# Mutating a minibinder against a Segatella copri endonuclease domain

The target was a PD(D/E)XK endonuclease domain-containing protein from Segatella copri, possibly just one domain of it. All structures and binding effects here were computed; none were measured.

Target sequence: MKKLANIDIGLCGEYYVCAQMHLKGWTASMTLKNYPGIDILGYNPTENKRTEIQVKTGQNKYTVLTGLNTDNFNKSIGSITQPYVFVHLLDDDNIECYILTSADFVSLSKSVYSKMSTVTQGKTAPIKFKWSDLQQYKNKWNNLW

Starting binder, 69 residues: MSEEDRREARKIKAELEAAIERLRARGFPDDDPLIQLYQQLIRELERHKDNARVVRYLMKAARVILRSS

Backbone model:
């Protein structure tokens, strides 16, 4: 079975996250495409809480892209204030979500970066998470608020 | 894309359309985030009707939100 194009993957993940948020009592809207760093705006009227979320979707069996790169990591990581939802598009029957607070995302990103060689750190390489390292965040939707 | 997938997609689109009408009958405005999400899902199902995997993922999202309505 052939992999989806990256833009189609991202849209599928965002729609799924919005649907899950509505099911859980949030109103959720996808942002306009010129809204960098934030994919979904959410409001929970029962809790009177708001959230601004970045979604990263992947269909690779082992890893998912974070959107961070090695060449500007120290600057990029310092600007992260939003929570992240990682969406794994498995086979057609399964979608899994992993929800990280901004602090969890920053901590894990720093851990991954620190384990890279200094040669790789000096180049432009994507920073990825292993899905196996995200398991503690599976379905942790309360991390958004 | 299989004939079963096409039938299921048409069924899901009809359910989304019915959900929109129920919300309108309750006085929800057209710019309500839930109505907009239903409309977006309908549009995306049409736009990607030749891509079985995209359609199947979109239908999963639709089924989730239809349970909340």
């Amino acid at each position: 079975m052939k992999k989806l194009a990256n833009i189609d993957i991202g849209l599928c993940g965002e729609y799924y996250v919005c649907a899950q948020m509505h099911l859980k009592g949030w109103t959720a809207s996808m942002t306009l495409k010129n809204y960098p760093g934030i994919d979904i705006l959410g409001y929970n009227p029962t809790e009177n809480k708001r959230t601004e979320i970045q979604v990263k979707t992947g269909q690779n069996k082992y890893t998912v892209l974070t959107g961070l790169n090695t060449d500007n990591f120290n600057k990029s990581i310092g600007s992260i204030t939003q929570p992240y939802v990682f969406v794994h598009l498995l086979d057609d029957d399964n979608i899994e979500c992993y929800i990280l607070t901004s602090a969890d995302f920053v901590s894990l990103s720093k851990s991954v970066y620190s384990k890279m060689s200094t040669v790789t750190q000096g180049k432009t390489a994507p920073i990825k998470f292993k899905w196996s390292d995200l398991q503690q965040y599976k379905n942790k939707w309360n991390n958004l608020w | 894309m299989s004939e079963e997938d096409r039938r299921e997609a048409r069924k899901i689109k009809a359910e989304l359309e019915a959900a929109i009408e129920r919300l309108r009958a309750r006085g929800f405005p057209d710019d309500d985030p839930l109505i907009q999400l239903y409309q977006q899902l309908i549009r995306e199902l049409e736009r990607h009707k030749d891509n079985a995997r995209v359609v199947r993922y979109l239908m999963k999202a639709a089924r989730v939100i239809l349970r909340s309505s």

The site centered on a helical stretch of the target from D8 to L23, flanked by strand and loop residues around T27 and L89 to I95. Binder helices 2 and 3 lay across it. Below, mutated residues always belong to the binder and their contact partners to the target. The starting design was the first lead.

## 1. L41V, H48N, S68F

L41 packed on target Y15, H48 hydrogen-bonded to D8, and S68 sat against L23. With these mutations, the predicted hold on the target loosened greatly. No reliable pose emerged. Valine may have fallen short of Y15, or phenylalanine may have crowded L23.

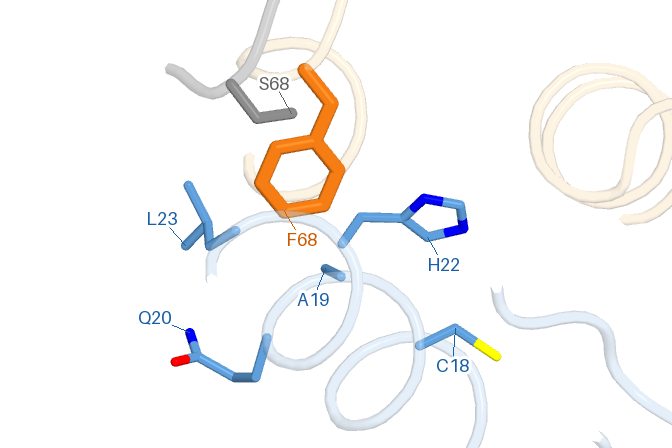
S68F near target A19, H22 and L23, with the old side chain gray, the new one orange and target residues blue. The close-ups each come from a single predicted structure, whose polar contacts are dashed; the description keeps to bonds found in a majority of the models.

## 2. E44R, N51A

E44 lay against target Y15, while loop residue N51 grazed L4 and D8. Predicted binding deteriorated sharply from the current lead. The binder could not be placed confidently. Reversing a charge beside Y15 was one possible cause.

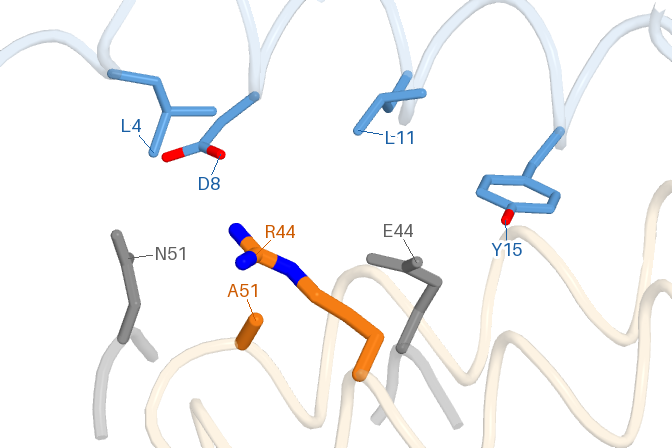
E44R and N51A, overlaid on the earlier design's pose, with target L4, D8, L11 and Y15.

## 3. L34V, V54S

L34 rested on target H22, and V54 on L4 and D8. Checked in silico, this mutant looked like a downgrade. Its pose was uncertain. Both mutations shortened a side chain, which probably cost some packing.

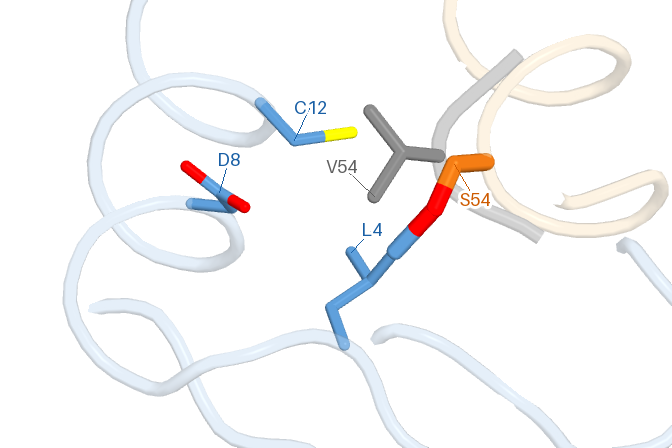
V54S with target L4, D8 and C12.

## 4. L37Y, I65H, R67Y

L37 nestled among target Y15, C18 and H22, and I65 covered A19 and H22. R67 had no consistent partner. The mutant was predicted to be a much weaker binder than the current lead. It found no dependable pose, perhaps because polar rings fitted poorly where aliphatic side chains had met the target helix.

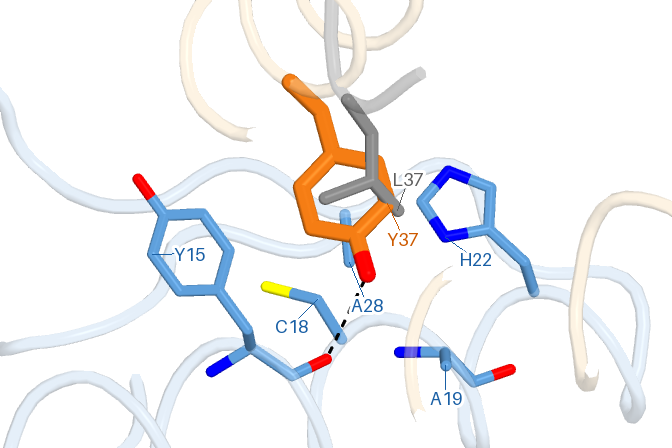
L37Y with target Y15, C18, A19 and H22.

## 5. L41S, E44P, Y57L

L41 and E44 both touched target Y15. Y57 packed against L4, C12, L89 and I95 and hydrogen-bonded to the L90 backbone. Modelled binding went far down, leaving no trustworthy pose. Any of the mutations could have been responsible: serine offers little nonpolar surface, proline disrupts helices, and leucine lacks tyrosine's ring and hydroxyl.

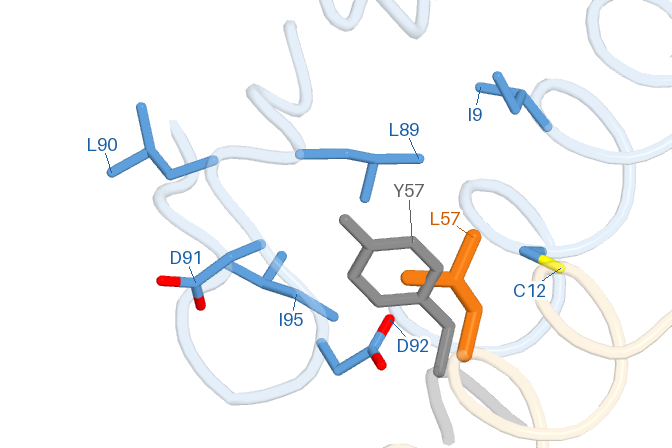
Y57L with target C12, L89, L90 and I95.

## 6. H48W, K60Y

H48 hydrogen-bonded to target D8. K60 lay on D93 and I95 and hydrogen-bonded to the D93 backbone. In the predictions, this looked like a far worse binder than the current lead. Its placement was unresolved, and either large ring may have been hard to accommodate.

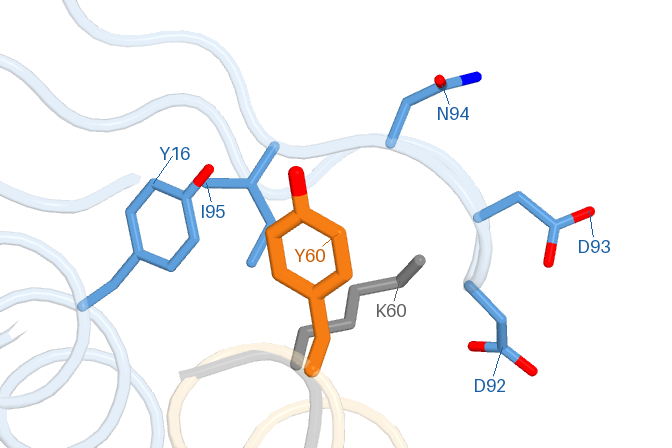
K60Y, overlaid on the earlier design's pose, with target Y16, D93 and I95.

## 7. E21A, L34K, R67E

L34 packed on target H22, while E21 in helix 1 and R67 in helix 3 made no steady contact. With these mutations, the predicted hold tightened greatly, and all were carried forward in the new lead.

K34 still lay on H22, E67 brushed L23, and A21 stayed out of the interface. Lysine can pack with its hydrocarbon stem while leaving its charge in water, which may suit this edge of the site. Still, the contacts did not explain so large a gain, and no mutation was isolated.

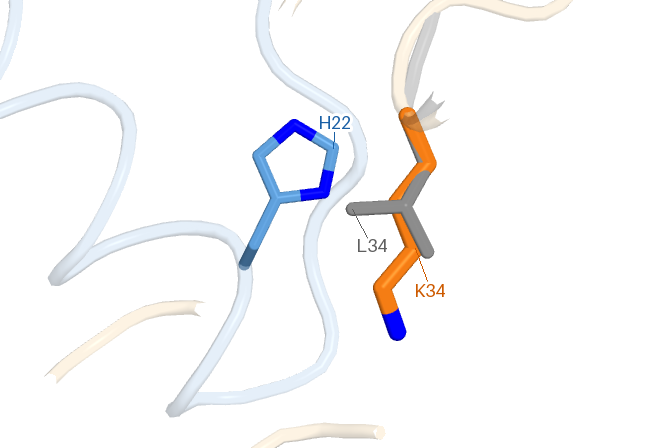
L34K with target H22.

## 8. P33Q, Q40E, L41Q

P33 sat on target T27, while Q40 and L41 packed on Y15. Computed binding fell steeply from the current lead, and no convincing pose remained. Added charge and polarity around the Y15 ring were plausible causes, as was losing the rigid proline.

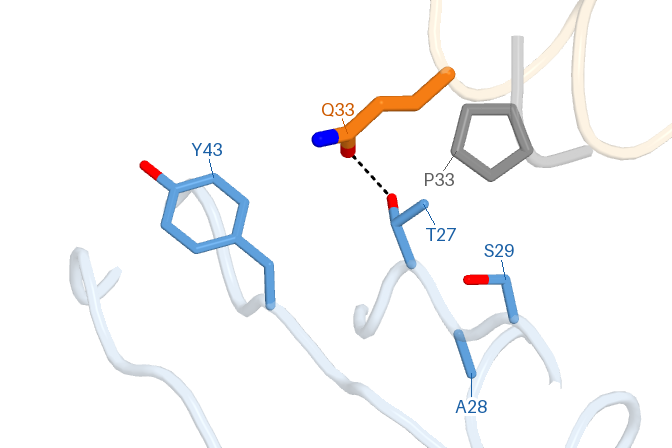
P33Q with target T27, A28, S29 and Y43.

## 9. P29G, R47E

Neither loop residue P29 nor helix 2 residue R47 steadily touched the target. In silico, the mutant looked like a major downgrade.

The new residues made no steady contact either. Elsewhere, binder L37 gained contact with target H22, but I65 lost it, and R56 lost the salt bridge it made to target D93 in the current lead. A floppier loop or altered charge may have shifted the helices indirectly.

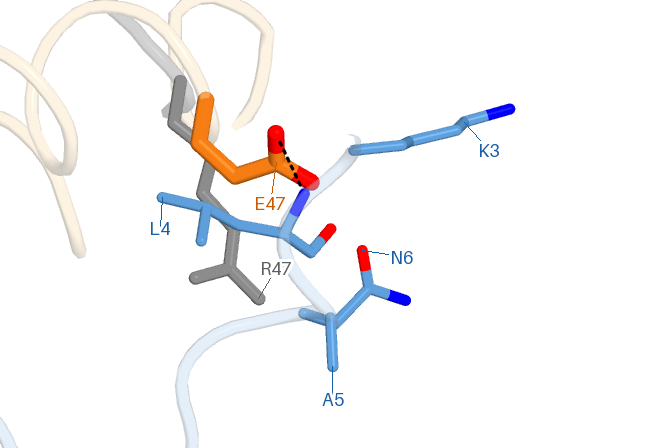
R47E with target K3, L4, A5 and N6.

## 10. L58Q, V64I

L58 packed on target Y15, and V64 fitted among Y16, A19, Q20 and L23. This mutant was modelled as much weaker than the current lead, with no reliable pose. Glutamine may have brought an unpaired amide against Y15, or isoleucine may have overfilled the space at position 64.

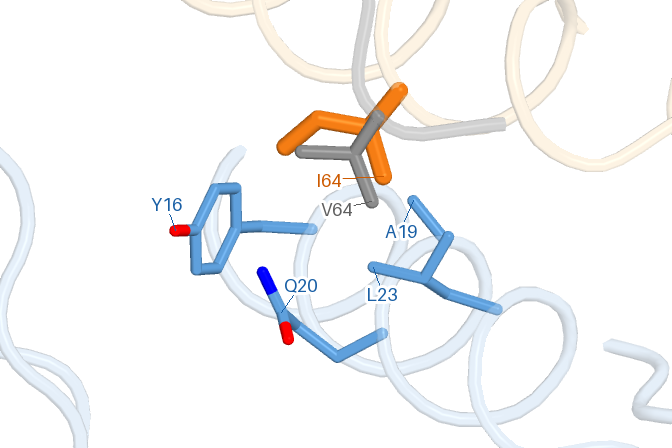
V64I with target Y16, A19, Q20 and L23.

## 11. K34E, R56G

K34 lay on target H22, and R56 packed against D93 and formed a salt bridge with it. Predicted binding dropped heavily, and the pose became uncertain. Glycine cannot form that bridge and tends to destabilize helices, though the charge reversal at position 34 could also have contributed.

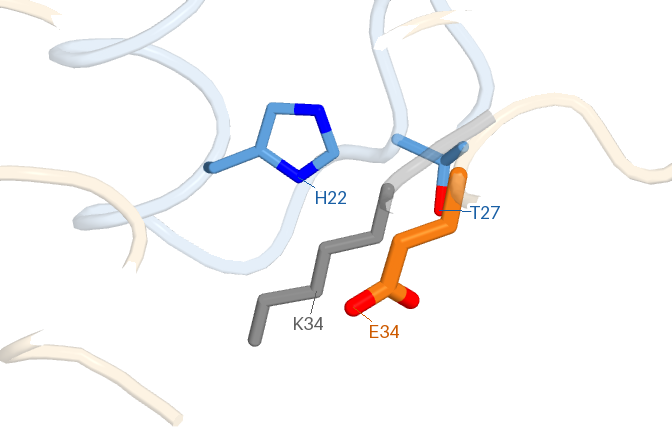
K34E with target H22 and T27.

## 12. R56Y, Y57F, E67L

R56 paired with target D93, and E67 only skimmed L23. Y57 packed on L4, C12, L89, D93 and I95 and hydrogen-bonded to the L90 backbone. By prediction, the mutant looked far worse than the current lead.

Y56 still touched D93, F57 kept the same packing partners, and L67 packed on L23. However, the salt bridge and backbone hydrogen bond were gone. Binder K34 also left target H22, and binder R53 lost its hydrogen bond to target Q59. Nonpolar packing apparently could not replace the polar links.

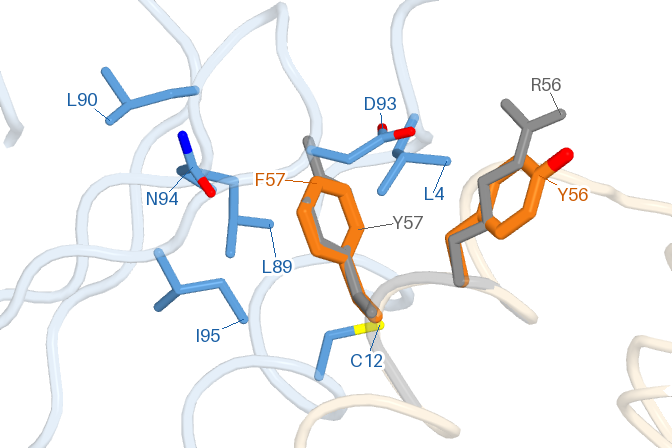
Y57F and R56Y with target C12, L89, L90, D93 and I95.

## 13. P33Q, K60W

P33 contacted target T27, and K60 lay across D93 and I95. With this pair, the modelled hold loosened greatly, leaving no clear pose. Tryptophan may have been too bulky, echoing tyrosine in mutant 6. P33Q had also appeared in mutant 8, so it remained a suspect too.

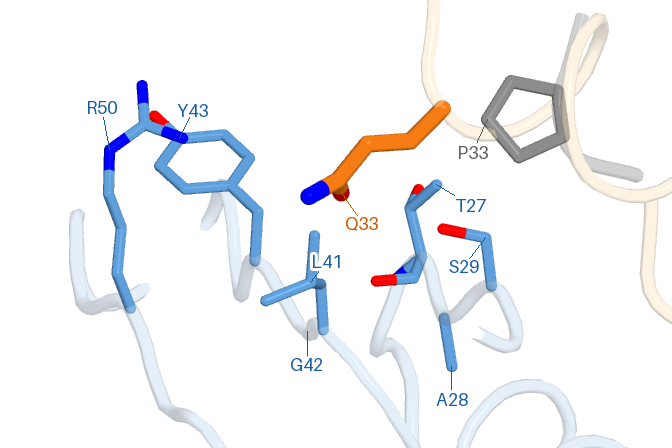
P33Q with target T27, S29 and Y43.

## 14. A61W, S68L

A61 sat against target Y15 and Y16, and S68 against L23. Predicted binding deteriorated severely, and the binder had no settled placement. Alanine probably let helix 3 approach the tyrosines closely, leaving little room for tryptophan. Leucine may have added crowding at L23.

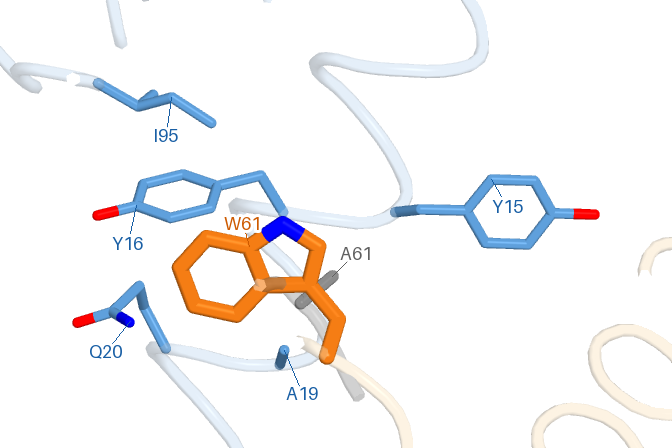
A61W with target Y15, Y16 and A19.

## 15. N51K, V54A, K60D

N51 grazed target L4, V54 lightly touched L4, D8 and C12, and K60 packed on D93 and I95. Checked in silico, this looked like a large downgrade, without a credible pose. Aspartate at position 60 may have been repelled by target D93, although the other mutations could not be excluded.

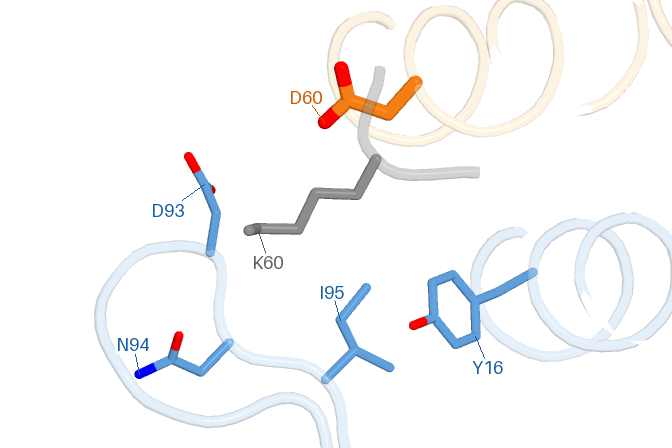
K60D with target Y16, D93 and I95.

## 16. K60A, I65L

K60 packed on target D93 and I95, and I65 on A19 and H22. The mutant was predicted to bind more strongly than the current lead, and both mutations were kept.

A60 only brushed Y16 and I95, L65 retained A19 and H22, and binder E67 now packed on L23. Alanine and leucine both favor helices and may have helped helix 3 settle. Alanine also avoided the bulk or negative charge tried earlier at position 60. Neither mutation was tested alone.

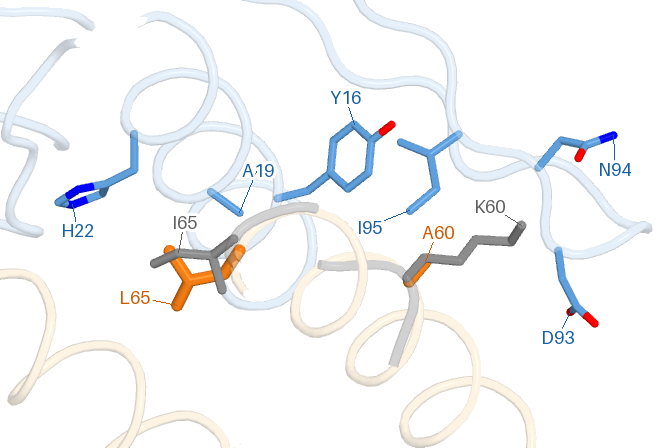
K60A and I65L with target Y16, A19, H22, D93 and I95.

## What the target wants from a binder

Mutant 16 was the best design overall, carrying E21A, L34K, K60A, I65L and R67E. Its modelled interface was confident, and its predicted binding was far better than that of the starting design.

Final sequence: MSEEDRREARKIKAELEAAIARLRARGFPDDDPKIQLYQQLIRELERHKDNARVVRYLMAAARVLLESS

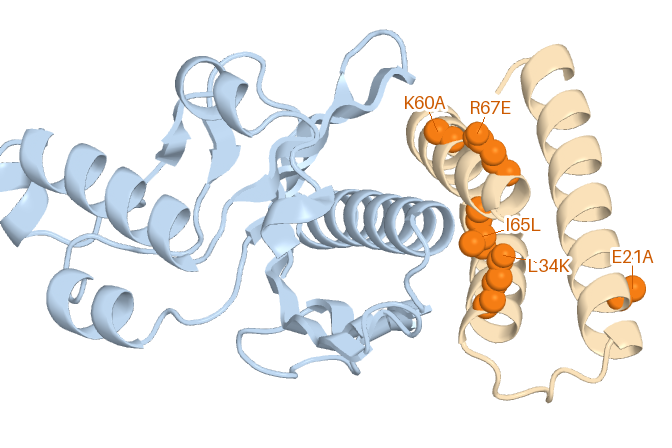
The final complex, with the target pale blue, the binder pale orange and side chains that differ from the start as orange spheres.

The predictions favored close, mostly nonpolar cover of the target helix. Binder L37, L41 and L58 surrounded target Y15, with Q40 and E44 alongside. Small A61 sat against Y15 and Y16, while V64 and L65 covered the stretch toward H22 and L23. At the edges, binder P33 met target T27, K34 met H22, and E67 and S68 met L23.

On the other flank, the predictions favored tyrosine at binder position 57, its ring on target C12, L89 and I95 and its hydroxyl available to the L90 backbone. Binder arginines 53 and 56 paired with target D91 and D93, while alanine sufficed at position 60.

The predictions disfavored designs with large rings at binder positions 37, 60 or 61, bulk at 68, smaller or polar replacements for the leucines around target Y15, acid at 60, or glycine or proline substituted into the binding helices. Because every mutant combined mutations, these preferences remain inferences about individual positions.